Biochemist: The target is a bacterial SCP2 domain-containing protein: MATFNDLKSGLETAFVPEGAEGVEATIQINIEDLTNFYVDINDGNLTVEEGEHADPGLTLTFDSQETMEKVFSGDQQAAMGAFMQGKVKFSGDMGLGQKLGSVFKAPE

The starting nanobody, numbered sequentially along its chain, is: QLQLVESGGGLVQAGGSLRLSCTASGSAALMGWFRQGPGKEREFVAVIVVSDGSTYYVDSVKGRFTISRDNAKNTLYLQMNSLKSEDTAVYYCAARVDDPDNTRYWGKGTRVTVSS

Structural biologist: All the structures and effects here are computed, by comparing predicted complexes, and none is measured.

Biochemist: What does D98N do to the binder?

Structural biologist: It is predicted to be neutral, so the parent sequence, meaning the best so far, stays unchanged. Binder Asp98 only grazes target Phe90. The asparagine version cannot be placed reliably on the target, so the structural effect of removing this charge is unclear.

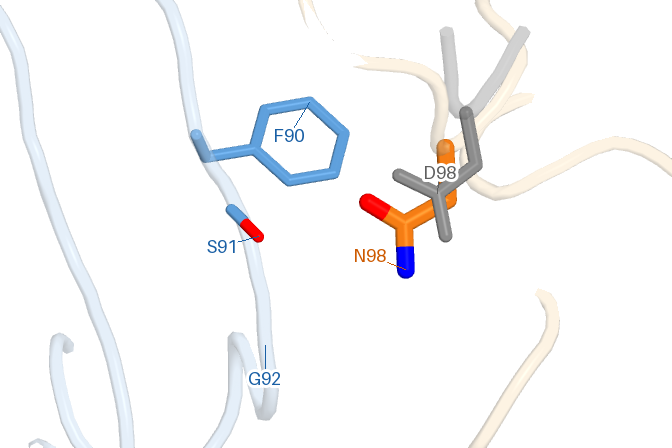
D98N beside target Phe90, Ser91 and Gly92, with the old side chain gray, the new one orange and target residues blue. These views use one predicted model apiece and draw its polar contacts as dashes; the discussion ignores those that don't recur across predictions.

Biochemist: How about G32K+N102P?

Structural biologist: That pair is predicted to weaken binding. Binder Gly32 has no consistent contact, but Asn102 rests against target Phe90 and hydrogen-bonds to its backbone. Proline cannot donate a hydrogen bond, which may matter, although the new arrangement is uncertain and the lysine could share the blame.

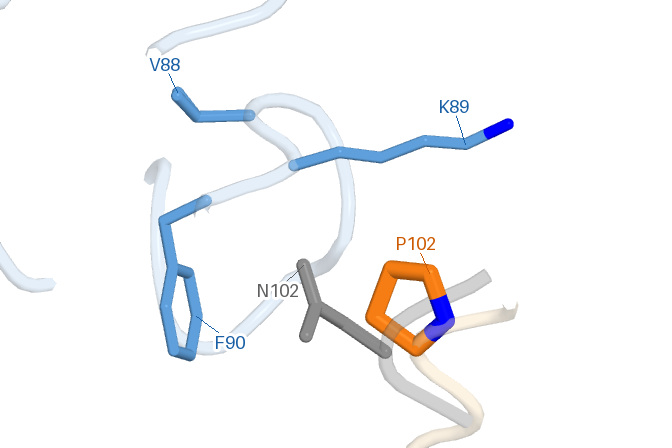
N102P laid onto the earlier pose, near target Val88, Lys89 and Phe90.

Biochemist: What happens with D52S?

Structural biologist: It is predicted to be tolerated, with no gain, and is not kept. Binder Asp52 sits near target Asp93, another negative charge. Serine removes that pairing and hydrogen-bonds to target Gln98. Elsewhere, binder Phe34 and Phe44 gain contacts with target Gln85 and Gly81, respectively, but binder Arg96 leaves target Phe90 and binder Asp101 loses its salt bridge to target Lys89. These changes may cancel out.

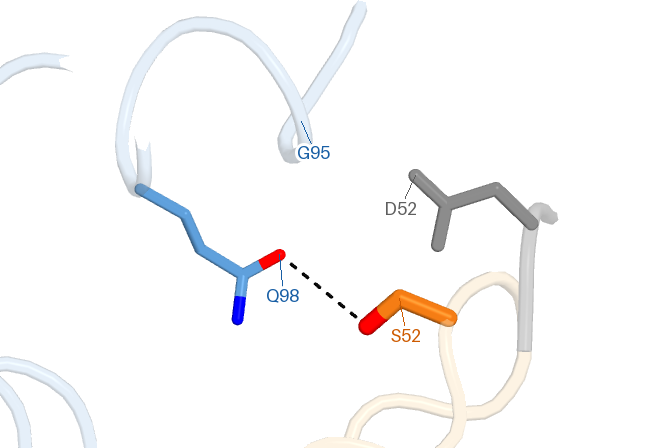
D52S with target Gly95 and Gln98.

Biochemist: And D101W+R104Q?

Structural biologist: This design comes out behind in the prediction. In the parent sequence, Asp101 pairs with target Lys89, while Arg104 lies against target Met84 and Gln85 and hydrogen-bonds to their backbone. Tryptophan cannot form the salt bridge, and the shorter glutamine may not reach as far, but there is no dependable structure to confirm either explanation.

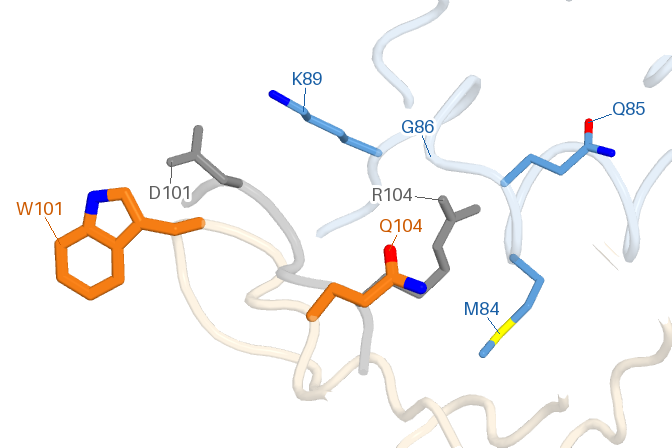
D101W+R104Q with target Met84, Gln85, Gly86 and Lys89.

Biochemist: What about D101S+N102K?

Structural biologist: It is expected to reduce affinity. The binder gives up the acidic partner of target Lys89 and gains a positive charge next door, where its Asn102 holds target Phe90. Charge repulsion is plausible, though the model does not settle on a binding position.

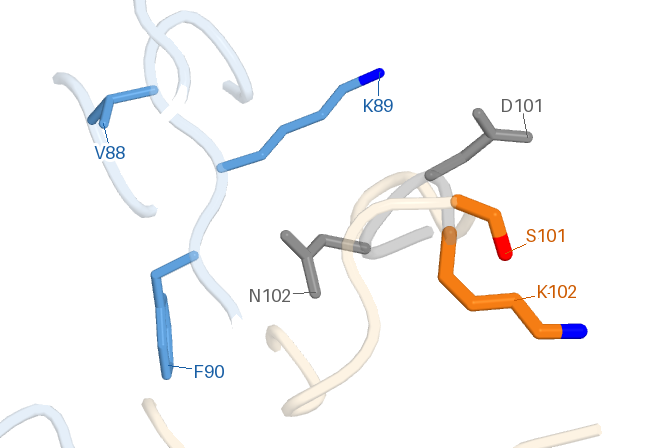
D101S+N102K with target Val88, Lys89 and Phe90.

Biochemist: How does D52T fare?

Structural biologist: It is predicted to strengthen binding and joins the parent sequence. Like serine, threonine removes the negative charge near target Asp93 and hydrogen-bonds to target Gln98, but it also nestles against that glutamine. Since serine brings no net gain, the extra methyl group may make the difference.

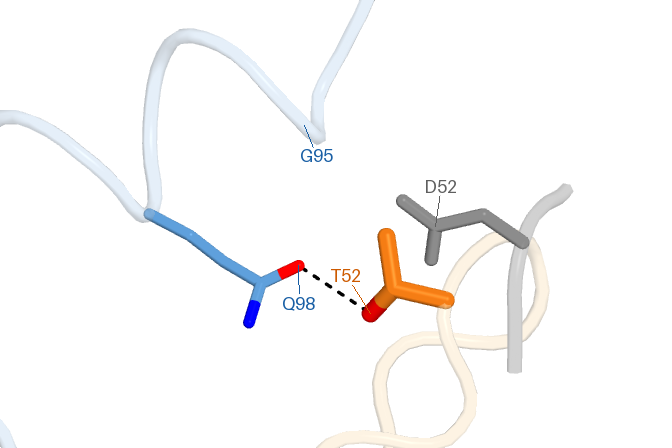
D52T with target Gly95 and Gln98.

Biochemist: On that background, what does Y56R+R96Y do?

Structural biologist: The combination is predicted to be damaging. Binder Tyr56 contacts target Gln76 and Met80 and hydrogen-bonds to Gln98. Binder Arg96 lies against target Met84 and Phe90 and bonds to the backbone of Phe83 and Val88. Two well-connected side chains change at once, and without a trustworthy new structure I cannot separate their effects.

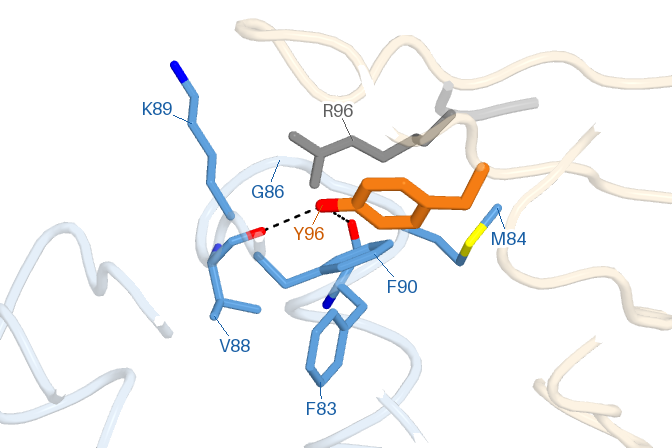
R96Y among target Phe83, Met84, Val88 and Phe90.

Biochemist: And G32Q+D101L?

Structural biologist: That comes out far behind in the prediction. Binder Gly32 just brushes target Met84, so glutamine may lack room there, while leucine cannot replace the salt bridge from binder Asp101 to target Lys89. Both ideas rest on the old contacts, since the new placement is unreliable.

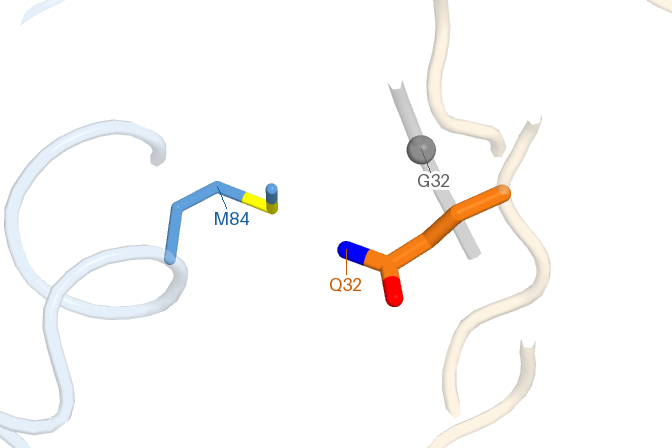
G32Q beside target Met84.

Biochemist: What is the result for G32K+Y56E?

Structural biologist: It is predicted to be strongly deleterious. Again a long side chain replaces the binder's glycine near target Met84, and glutamate substitutes a charge for the aromatic ring against target Gln76 and Met80. Crowding and lost packing are both possible, but no convincing complex emerges.

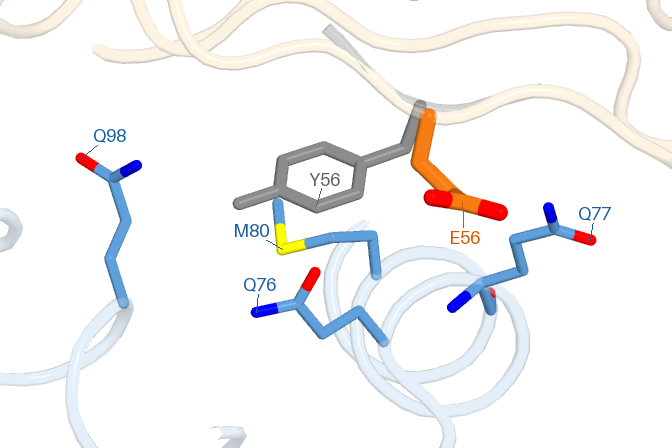
Y56E laid onto the earlier pose, near target Gln76, Gln77, Met80 and Gln98.

Biochemist: What about S51D+T52D?

Structural biologist: Those substitutions are predicted to weaken binding. Binder Ser51 lightly touches target Met94, and binder Thr52 engages target Gln98, whereas neither aspartate holds a lasting contact. Binder Ser54 also loses its hydrogen bond to Gln98. This suggests that negative charge suits this loop poorly, perhaps because target Asp93 is nearby.

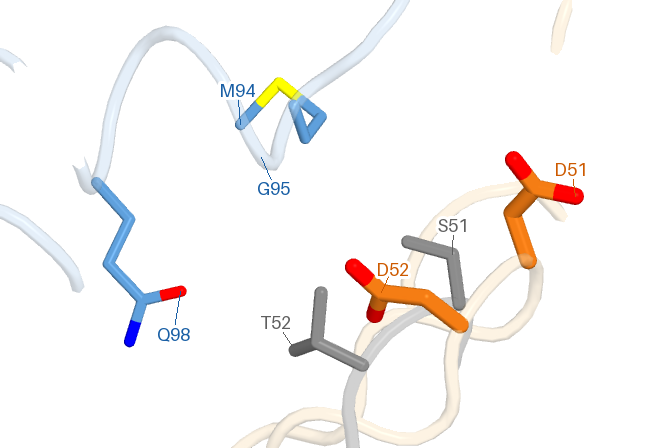
S51D+T52D with target Met94, Gly95 and Gln98.

Biochemist: How does R96I+D101N compare?

Structural biologist: It comes out level in the prediction and is not carried forward. Binder Ile96 trades arginine's backbone hydrogen bonds for nonpolar contact with target Phe83, while still touching Met84 and Phe90. Binder Asn101 only skims target Lys89, losing the salt bridge. New contacts from binder Asp98 to target Phe90 and binder Asn102 to target Lys89 may help compensate.

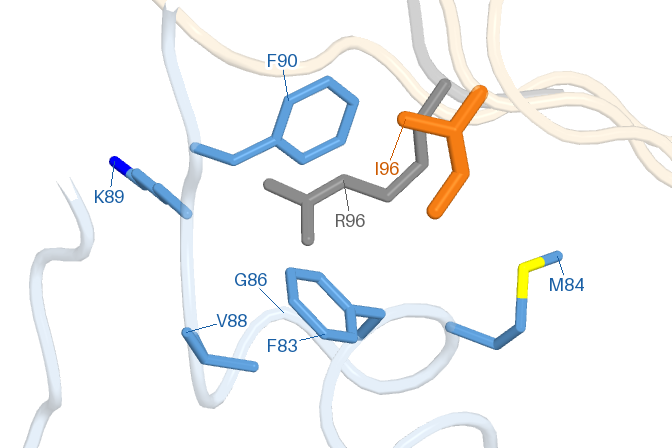
R96I among target Phe83, Met84, Val88 and Phe90.

Biochemist: And Y56R alone?

Structural biologist: It is expected to reduce affinity. The binder's tyrosine offers a flat surface to target Gln76 and Met80, plus a hydrogen bond to Gln98. Flexible, charged arginine may reproduce that poorly in this setting, although its position is unresolved.

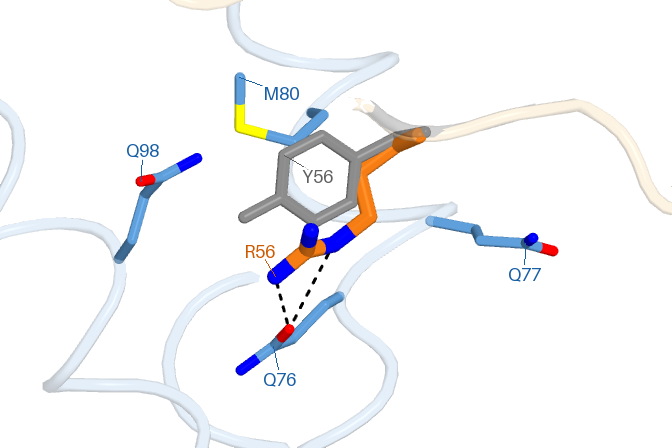
Y56R with target Gln76, Gln77, Met80 and Gln98.

Biochemist: What does V47W+D98F give?

Structural biologist: The pair is predicted to be severely damaging. Binder Val47 sits against target Met80 and Met84, where tryptophan may be too large. Binder Asp98 only grazes target Phe90 and Ser91, but the new complex is too uncertain to rule out a cost from phenylalanine.

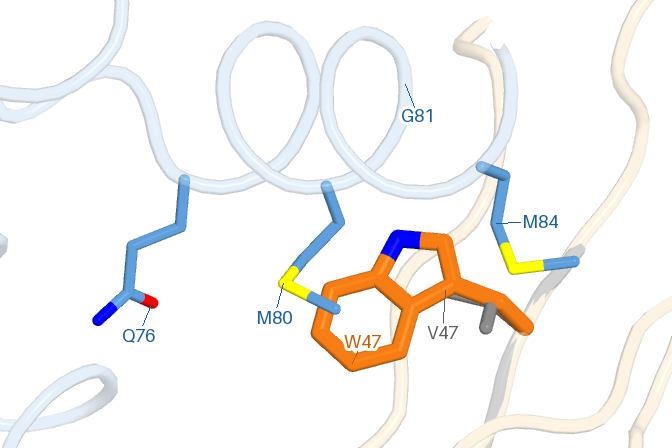
V47W laid onto the earlier pose, near target Gln76, Met80, Gly81 and Met84.

Biochemist: How about A94I+R104K?

Structural biologist: This design is expected to enhance affinity and becomes the parent sequence. Binder Ala94 hardly reaches target Met84, whereas isoleucine settles against it. Binder Lys104 keeps arginine's contact and backbone hydrogen bond with target Gln85, but loses the bond to Met84. Better filling around that methionine is a reasonable explanation, though neither substitution appears alone.

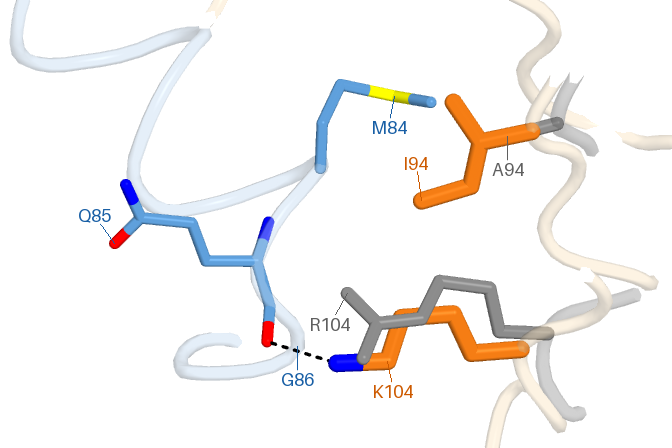
A94I+R104K with target Met84, Gln85 and Gly86.

Biochemist: From there, what does R96I+D98I do?

Structural biologist: It is predicted to weaken binding greatly. Isoleucine cannot make the side-chain hydrogen bonds that binder Arg96 offers the backbone of target Phe83 and Val88, and the binder also loses Asp98, on the edge of target Phe90. With no reliable structure, and Ile96 tolerated in an earlier pairing, the contacts do not explain so large a loss.

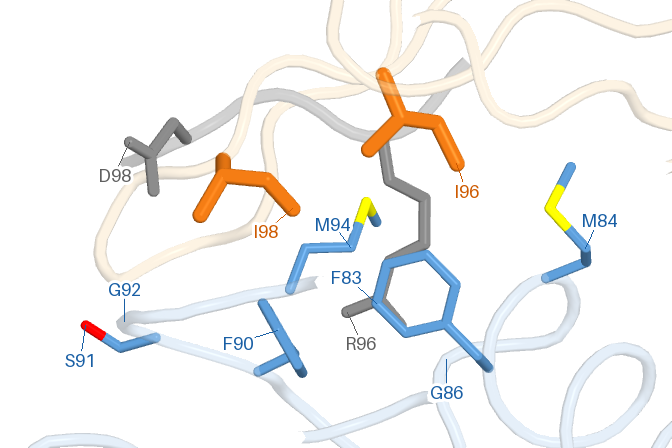
R96I+D98I among target Phe83, Met84, Phe90 and Gly92.

Biochemist: What about Y56R on this parent sequence?

Structural biologist: Here it comes out far behind in the prediction. Binder Tyr56 still engages target Gln76, Met80 and Gln98, and replacing it leaves no well-defined binding arrangement. The ring appears to remain important alongside the binder's Ile94 and Lys104.

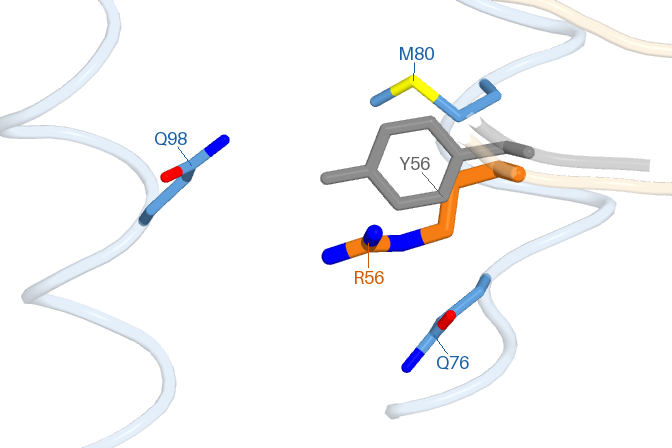
Y56R with target Gln76, Met80 and Gln98.

Biochemist: And A29F?

Structural biologist: That substitution is predicted to be highly deleterious. The binder's small Ala29 already fits against target Phe90, so a phenyl ring probably overfills the space. The variant cannot be positioned with confidence, so the clash remains an inference.

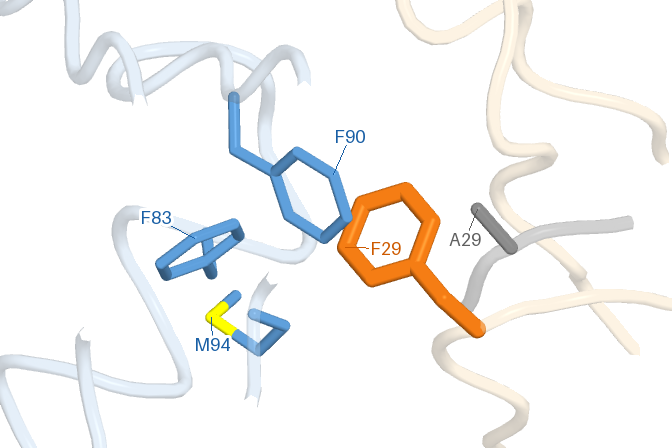
A29F with target Phe83, Phe90 and Met94.

Biochemist: What happens with Y56R+R96I?

Structural biologist: Together they are predicted to be advantageous, and both are kept. Binder Arg56 lies against target Gln76 and Gln98, giving up tyrosine's Met80 contact and hydrogen bond. Binder Ile96 loses the backbone bonds but touches target Met84 as well as Phe90.

The whole binder also shifts. Its Leu30 moves from target Phe83 and Met84 to Met94, its Phe34 gains target Met80, its Phe44 gains target Gln76, and its Val47 leaves target Met84. Since Y56R alone is predicted to be very damaging on this background, Ile96 may permit a different seating that accommodates Arg56.

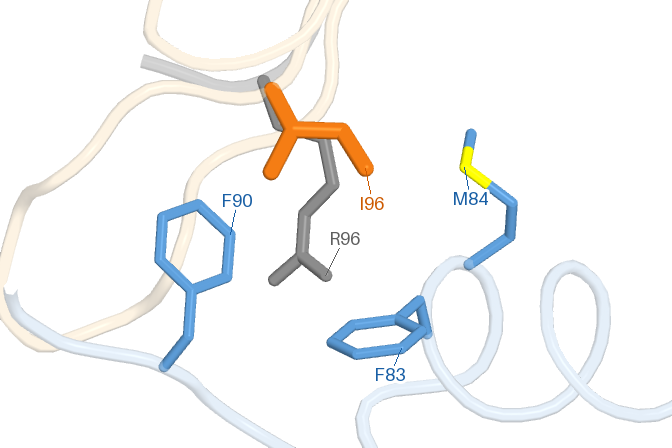
R96I with the old binder laid onto the new pose, near target Phe83, Met84 and Phe90.

Biochemist: How does S54G fare?

Structural biologist: It is predicted to be neutral, and serine stays. Binder Ser54 hydrogen-bonds to target Gln98, which glycine scarcely touches. That bond seems dispensable here, perhaps because binder Arg56 also contacts the glutamine.

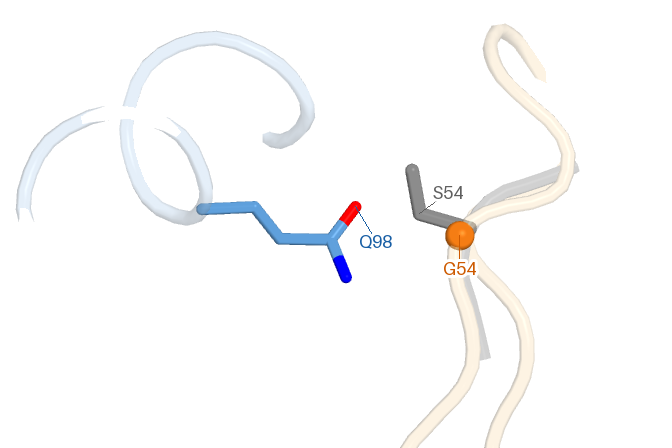
S54G beside target Gln98.

Biochemist: Which design is best overall?

Structural biologist: The one carrying D52T+Y56R+A94I+R96I+R104K comes out far ahead of the start in the prediction, with moderate confidence in its interface. Its sequence is: QLQLVESGGGLVQAGGSLRLSCTASGSAALMGWFRQGPGKEREFVAVIVVSTGSTRYVDSVKGRFTISRDNAKNTLYLQMNSLKSEDTAVYYCIAIVDDPDNTKYWGKGTRVTVSS

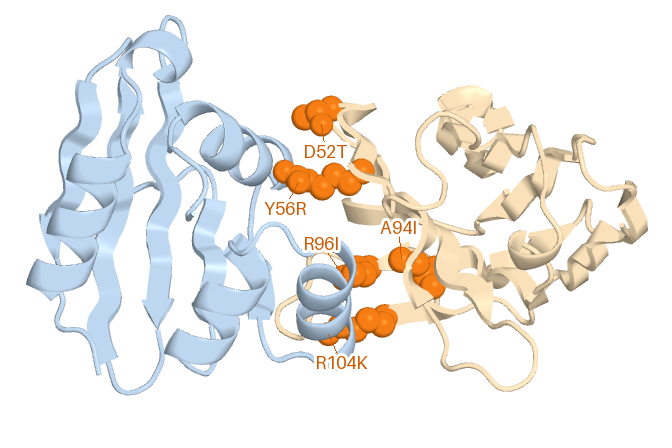
The final complex, with the target pale blue, the binder pale orange and side chains that differ from the start as orange spheres.

Biochemist: So what does this target want from a binder?

Structural biologist: The predictions favor closely fitted nonpolar side chains over target Met80, Met84, Phe90 and Met94. Binder Phe34, Phe44 and Val47 cover Met80, while its Phe34, Ile94, Ile96 and Trp106 surround Met84. The binder's Ala29, Leu30 and Ile96 meet Phe90, and its Leu30 and Val49 reach Met94.

Around that patch, they favor polar groups that bond to the target's backbone: binder Asp98 to Gly92, Asn102 to Phe90 and Lys104, in the final complex, to Phe83. At binder position 52, threonine is preferred to aspartate or serine, although it is not among the final contacts.

They argue against bulk at binder position 29 and an acidic pair at 51 and 52. Large residues at 32 or 47 and replacements of Asn102 also look unfavorable, though that evidence comes only from paired substitutions. Binder positions 56 and 96 are best chosen together: the predictions favor Tyr56 while Arg96 remains, and Arg56 only in company with Ile96.